# Nanobody variants against a DUF86 domain-containing protein

Target, a DUF86 domain-containing protein: MSEKGLEREWRFYIDDMVGFGEKVLSYTDGLDQIGFLNDDLIYDATLRNLELIGEAATRIPDEVRQRYPEVPWRLIIATRNRLIHAYLGIDEDTVWSIIQDNVPELLEYLKTIRNESKVDISTENDLFD

Starting nanobody, numbered sequentially along the chain: EVQLVESGGGLVQPGGSLRLSCAASGRTSSIKVMAWYRQAPGKGRELVAGILNNGKTDYADSVKGRFTISRDNAKNTLYLQMNSLRPEDTAVYYCAAAFWFLLGSDIYLAGNLQYWGQGTLVTVSS

Predicted starting complex, target first:
Amino acid sequence: MSEKGLEREWRFYIDDMVGFGEKVLSYTDGLDQIGFLNDDLIYDATLRNLELIGEAATRIPDEVRQRYPEVPWRLIIATRNRLIHAYLGIDEDTVWSIIQDNVPELLEYLKTIRNESKVDISTENDLFD
Amino acid sequence: EVQLVESGGGLVQPGGSLRLSCAASGRTSSIKVMAWYRQAPGKGRELVAGILNNGKTDYADSVKGRFTISRDNAKNTLYLQMNSLRPEDTAVYYCAAAFWFLLGSDIYLAGNLQYWGQGTLVTVSS
Repeated sequence: MSEKGLEREWRFYIDDMVGFGEKVLSYTDGLDQIGFLNDDLIYDATLRNLELIGEAATRIPDEVRQRYPEVPWRLIIATRNRLIHAYLGIDEDTVWSIIQDNVPELLEYLKTIRNESKVDISTENDLFD
Repeated sequence: EVQLVESGGGLVQPGGSLRLSCAASGRTSSIKVMAWYRQAPGKGRELVAGILNNGKTDYADSVKGRFTISRDNAKNTLYLQMNSLRPEDTAVYYCAAAFWFLLGSDIYLAGNLQYWGQGTLVTVSS
């Protein structure tokens, strides 16, 4: 197993984070904050996927996190930790801001990281073409 | 990939004023939090003041009423106006930024900031 094979294992968690983030955006598409807060099913499903982004982030090795310092790894994980323990009193304005502002920007960067993995594989093959 | 560069530090007498600047470059549209920290000799780095992208500000108790944080979004520059300076304000002042909102009351823990400047020295001495 090459070093590239070992690095590809953490990339599955990047894919998970992208998928969870896409669900957050899909579930809230077309809603305003009042609509989001008043739909218990969407609210619960959205917060669940936001938590899962942070859960998957905990699986990313520290060496990888240091390679991509523009991802706010600590803050993403802290968001998950707060959501687990804060259902009795959470800052709904901040949750909405994370969904509307942070998640789309995070997704763009995560997809860039994922595509670098594909380029690395493709670049290796291109050298023999 | 945000670069932060502080300026405006120097030597000033007690009771004087200084204005610090922090020029941000790179992915500045992603910045959600900016703050000033300081580190005095032999001490840990501590929050001085912070500002969110919606304009909300917070201050350390030791600087309230004397320091004012502000941000010029058109210039991507963070400012700290320091008035009524005291010898206890002597420190290296650091600009810091983050891309993410944090749920809870500890948003300005130094570990939550992703980008840091190199620092600018402020000396308050007779």

All structures and binding changes described here were predicted by computation, not observed experimentally.

## F99T and G111E

In the binder's CDR3, Phe99 touched target Glu70 and made a backbone hydrogen bond to target Asn102, while Gly111 grazed target Arg74. The mutant came out ahead in the prediction and became the parent sequence. Thr99 kept only the backbone bond, Glu111 lay against Arg74, and binder Arg27 reached target Tyr109. Neither swap could be credited alone.

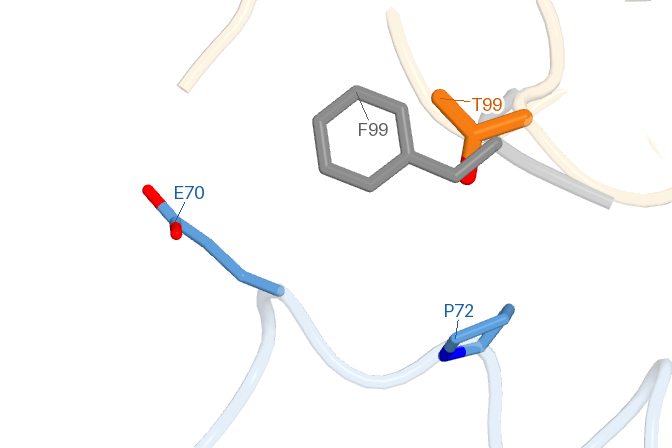
F99T near target Glu70 and Pro72, with the old side chain gray, the new one orange and target residues blue. Only one of the repeated predictions is pictured each time, with dashes for its possible hydrogen bonds; some don't hold up in repeat predictions, and the text doesn't count them.

## F101L

Phe101 in CDR3 contacted target Ser97, Ile98 and Asp101, with its backbone bonded to Asn102. The prediction put leucine ahead, and it was carried forward. Leu101 retained Ser97 and the backbone bond, while binder Ser30 and Asn53 gained hydrogen bonds to target Tyr109 and Asp101, respectively. The benefit may have come from neighboring loops settling differently.

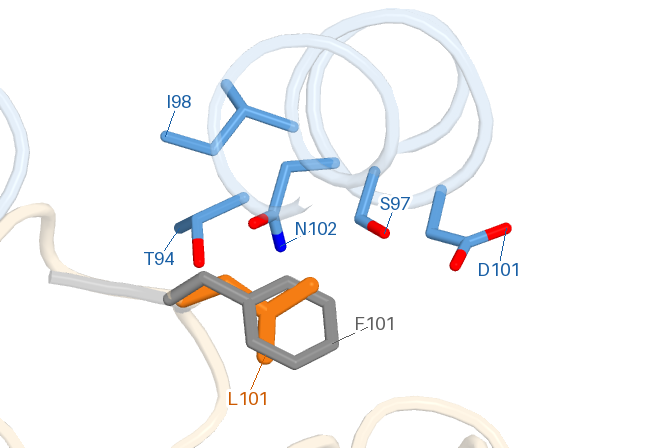
F101L beside target Ser97, Ile98, Asp101 and Asn102.

## S30R and L101V

Ser30 in CDR1 hydrogen-bonded to target Tyr109, and binder Leu101 met target Ser97 and Asn102. This mutant fell far behind in the prediction. It could not be placed reliably on the target, leaving no contacts to explain the loss.

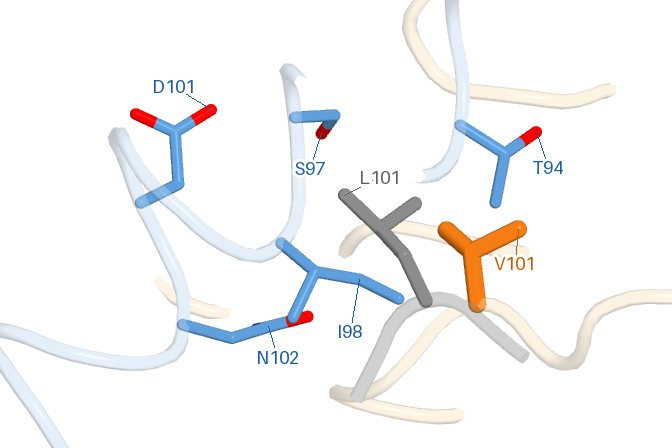
L101V with target Ser97, Ile98 and Asn102.

## Q114L

Gln114, late in CDR3, rested against target Leu75. Leucine left the design far behind the parent sequence, with no dependable binding geometry predicted. A hydrophobic neighbor was apparently not enough to favor a hydrophobic replacement.

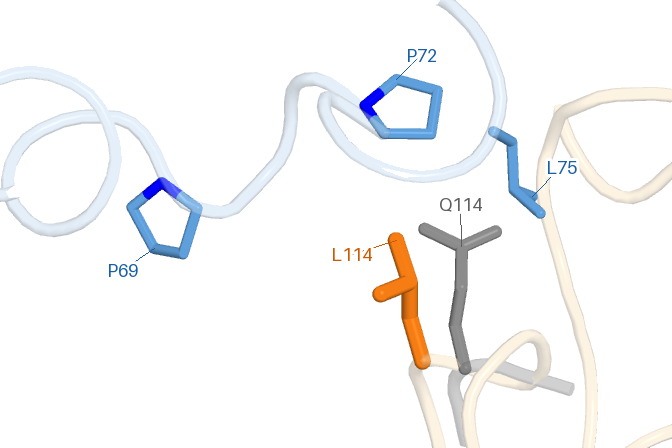
Q114L near target Pro69, Pro72 and Leu75.

## L102M

Leu102 in CDR3 touched Ala78 on a target helix. Methionine came out ahead in the prediction and entered the parent sequence. It reached target Leu75 as well as Ala78, probably because its longer, flexible chain could follow this nonpolar surface.

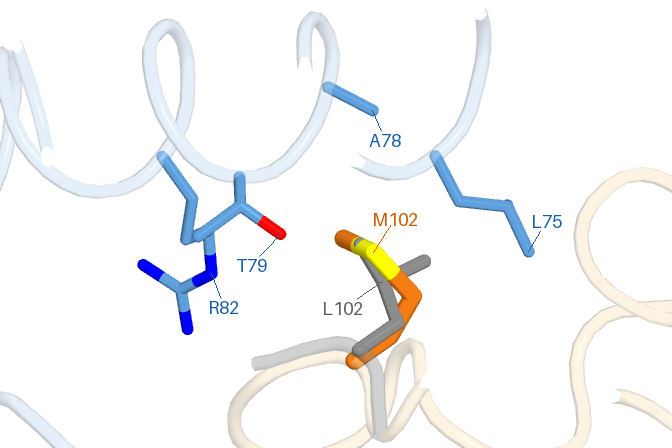
L102M with target Leu75, Ala78, Thr79 and Arg82.

## G104D and N112E

In CDR3, the Gly104 backbone bonded to target Asp91, while Asn112 hydrogen-bonded to target Arg74 and touched Leu75. The prediction placed the pair far behind. Asp104 met target Arg82 and Glu112 stayed on Leu75, but both hydrogen bonds disappeared, as did binder Arg27's contacts with target Glu70 and Tyr109. Either swap may have shifted the binder.

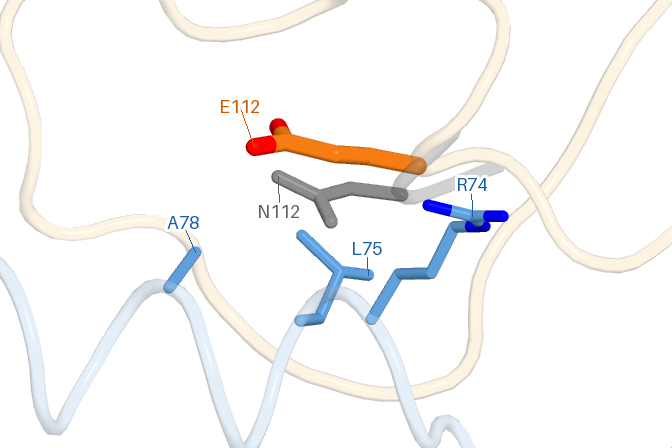
N112E near target Arg74, Leu75 and Ala78, with the old binder overlaid on the new pose.

## M102F

Binder Met102 spanned target Leu75 and Ala78. With phenylalanine, predicted binding dropped far behind. The ring kept only Ala78, and links from binder Asn53 to target Asp101 and binder Asp106 to target Arg82 were lost. A rigid ring probably fitted this surface less well than a flexible chain.

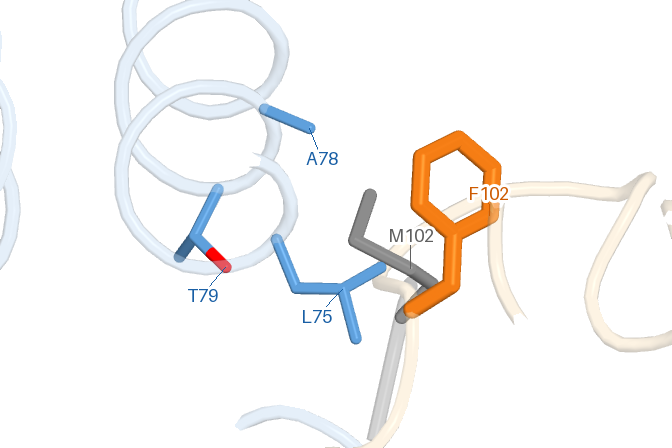
M102F beside target Leu75, Ala78 and Thr79.

## D58E and L109G

Neither Asp58 in CDR2 nor Leu109 in CDR3 touched the target consistently. The mutant finished about level in the prediction and was not kept. The new residues also lacked steady contacts. Elsewhere, gains at target Thr79 and Arg82 may have offset losses at Arg74 and Tyr109.

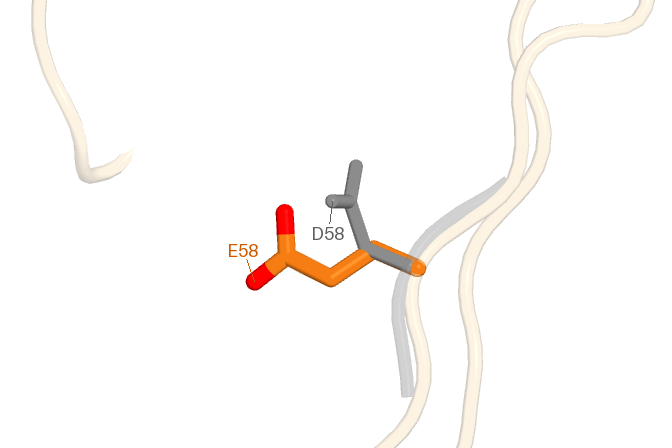
D58E, with no target residue close enough to draw.

## N53Y and W100F

Asn53 in CDR2 hydrogen-bonded to target Asp101. Trp100 in CDR3 sat among target Pro72, Leu75, Ile76, Ile98, Asn102 and Leu106 and bonded to Thr79. The double swap came out far behind, without a trustworthy predicted complex. Phenylalanine is smaller and lacks tryptophan's ring NH, a plausible cause, although N53Y could also have been responsible.

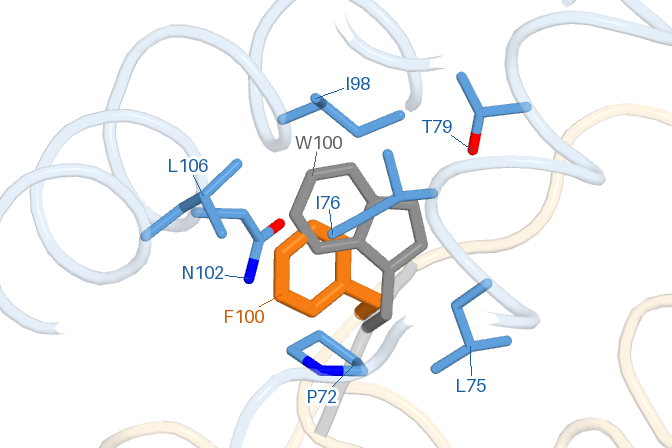
W100F among target Pro72, Leu75, Ile76, Thr79, Ile98 and Leu106.

## L103W

Leu103 in CDR3 nestled against target Arg82, Leu83, Ile90, Thr94, Val95 and Ile98. Tryptophan trailed far behind in the prediction. It added target Thr79 and Asp91, bonding to the latter's backbone, but lost Leu83, and binder Asn53 released target Asp101. The ring was perhaps too bulky to sit as leucine had.

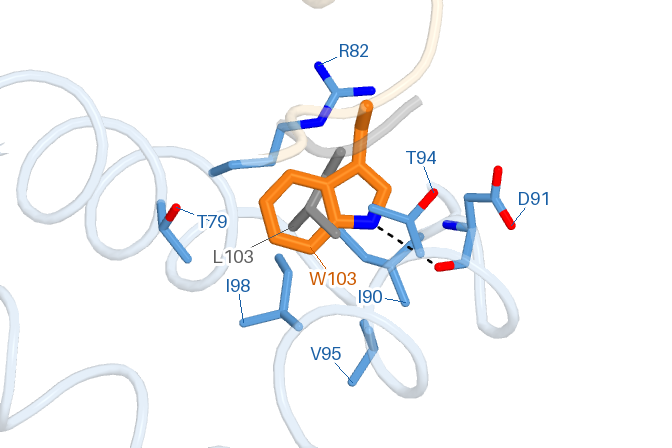
L103W among target Thr79, Arg82, Ile90, Asp91 and Val95.

## N112S

Binder Asn112 hydrogen-bonded to target Arg74 and leaned on Leu75. Serine came out behind in the prediction. It only brushed those residues, suggesting that it was too short to engage them.

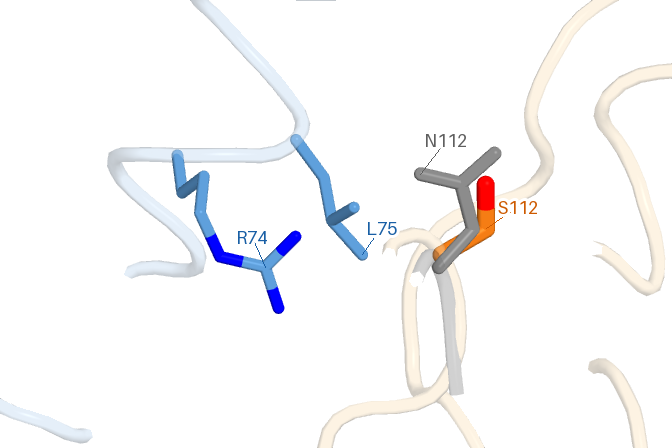
N112S beside target Arg74 and Leu75.

## L101K and N112D

Binder Leu101 contacted target Ser97 and Asn102, and binder Asn112 engaged target Arg74 and Leu75. Together the swaps landed far behind in the prediction. Lys101 formed a salt bridge to target Asp91 and bonded to Thr94, while Asp112 paired with Arg74. These gains possibly failed to repay the lost backbone bond to Asn102 and the cost of stripping water from charges.

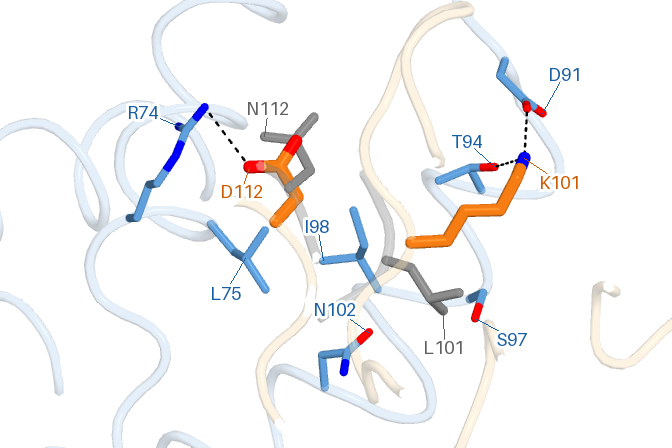
L101K and N112D with target Arg74, Leu75, Asp91, Thr94 and Asn102.

## K32R and D106S

Lys32 in CDR1 touched target Asp101 and formed a salt bridge with Glu105; Asp106 in CDR3 formed another with target Arg82. The prediction put this mutant far behind. Arg32 preserved its contacts, whereas Ser106 offered Arg82 only a hydrogen bond. The missing charge pair may have mattered, but binder Asn53 and Leu101 also lost contacts, and neither swap was tested alone.

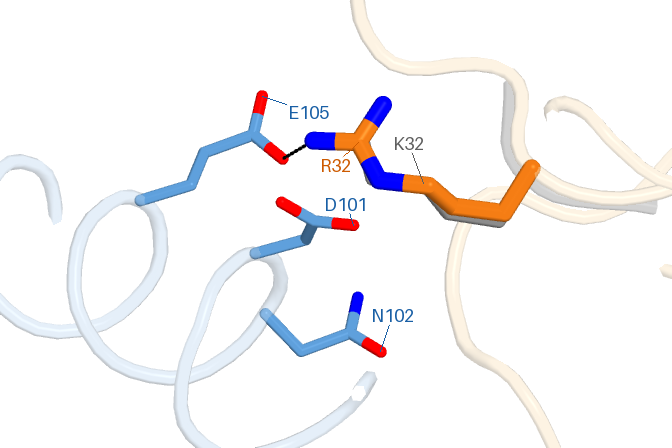
K32R near target Asp101, Asn102 and Glu105.

## L101Y and A110P

Binder Leu101 met target Ser97 and Asn102, while Ala110 in CDR3 had no lasting contact. This mutant moved ahead in the prediction and became the parent sequence. Tyr101 kept the backbone bond, lay along target Thr94, Ser97, Ile98, Asp101 and Asn102, and hydrogen-bonded to Asp101, which binder Asn53 released. That broader coverage probably helped, though Pro110, still without steady contact, may have stiffened the loop.

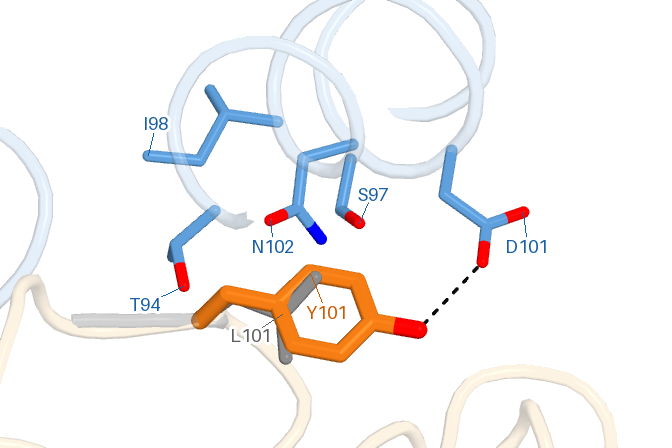
L101Y with target Thr94, Ser97, Ile98, Asp101 and Asn102.

## L103Q and N112R

Binder Leu103 occupied its largely nonpolar site, its backbone now bonded to target Arg82, and binder Asn112 held target Arg74 and Leu75. The mutant ended far behind, and the prediction gave no reliable arrangement. Burying a polar glutamine or placing arginine beside the positive Arg74 could each have been costly.

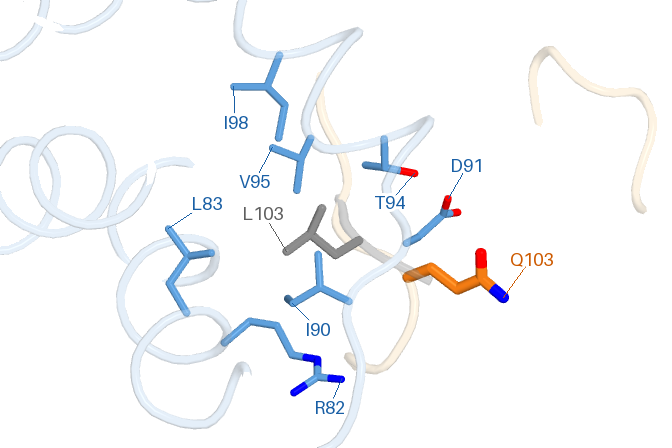
L103Q among target Arg82, Leu83, Ile90, Val95 and Ile98.

## D106Y and E111Q

Binder Asp106 paired with target Arg82, and the binder's Glu111 backbone bonded to target Arg74. In the prediction, the mutant fell behind. Gln111 kept its backbone bond, while Tyr106 touched and hydrogen-bonded to Arg82. The loss may have reflected the missing salt bridge or binder Leu103's separation from target Ile90 and Ile98.

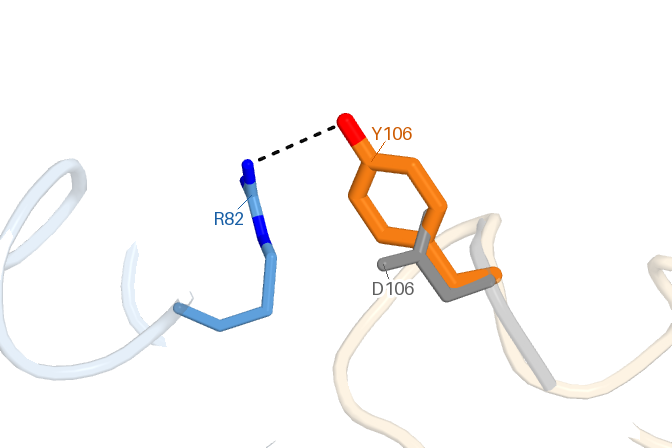
D106Y beside target Arg82.

## Y101N

Binder Tyr101 covered the target helix from Thr94 to Asn102. Asparagine came out far behind in the prediction. It kept Ser97 and added a hydrogen bond to Asn102, but gave up Thr94, Ile98 and Asp101. A small amide apparently could not replace the ring and its hydroxyl.

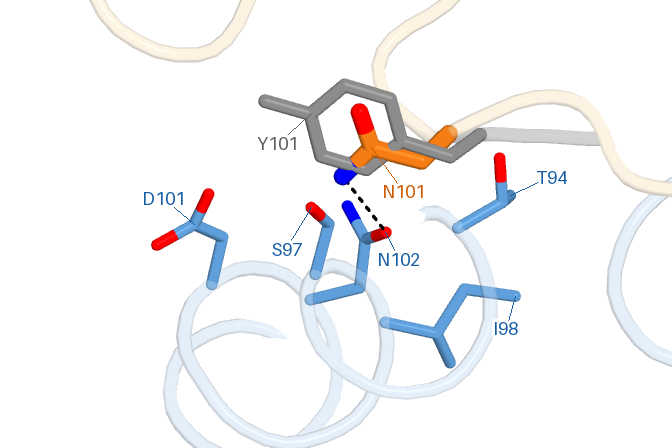
Y101N with target Thr94, Ser97, Ile98, Asp101 and Asn102.

## Final sequence and target preferences

The best design carried F99T, F101Y, L102M, A110P and G111E. It came out far ahead of the starting nanobody in the prediction, with a confidently modelled interface.

Final nanobody: EVQLVESGGGLVQPGGSLRLSCAASGRTSSIKVMAWYRQAPGKGRELVAGILNNGKTDYADSVKGRFTISRDNAKNTLYLQMNSLRPEDTAVYYCAAATWYMLGSDIYLPENLQYWGQGTLVTVSS

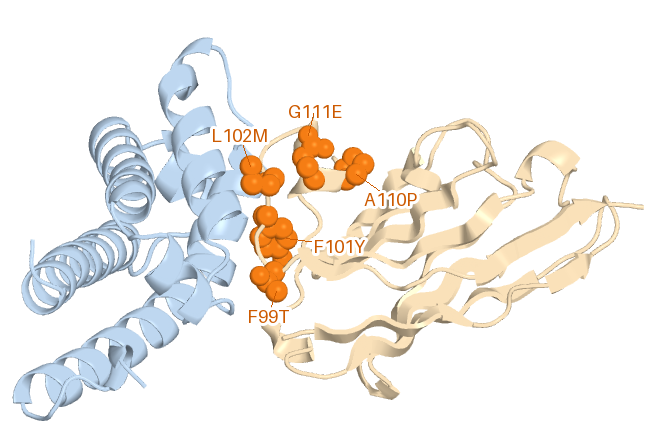
The final complex, with the target pale blue, the binder pale orange and side chains that differ from the start as orange spheres.

The predictions favored an interface carried by binder residues 100 to 103, set mainly against the target's helices. They preferred tryptophan at 100, in a mostly hydrophobic site with a bond to target Thr79, although it was only replaced in a double mutant. They also favored tyrosine at 101 reaching target Asp101, flexible methionine at 102 across target Leu75 and Ala78, and moderately sized leucine at 103.

Around this core, the favored design kept binder Lys32 opposite target Glu105, binder Asp106 opposite target Arg82, binder Asn112 at target Arg74 and binder Gln114 at target Leu75. Support for the two charge pairs came only from combined swaps.

Single swaps predicted to be worth avoiding were bulky rings at binder 102 or 103, asparagine at 101, serine at 112 and leucine at 114. Mutants that added charge at 101, 104 or 112 also fell far behind, always as double swaps. New hydrogen bonds or salt bridges did not reliably improve predicted binding when existing contacts were lost.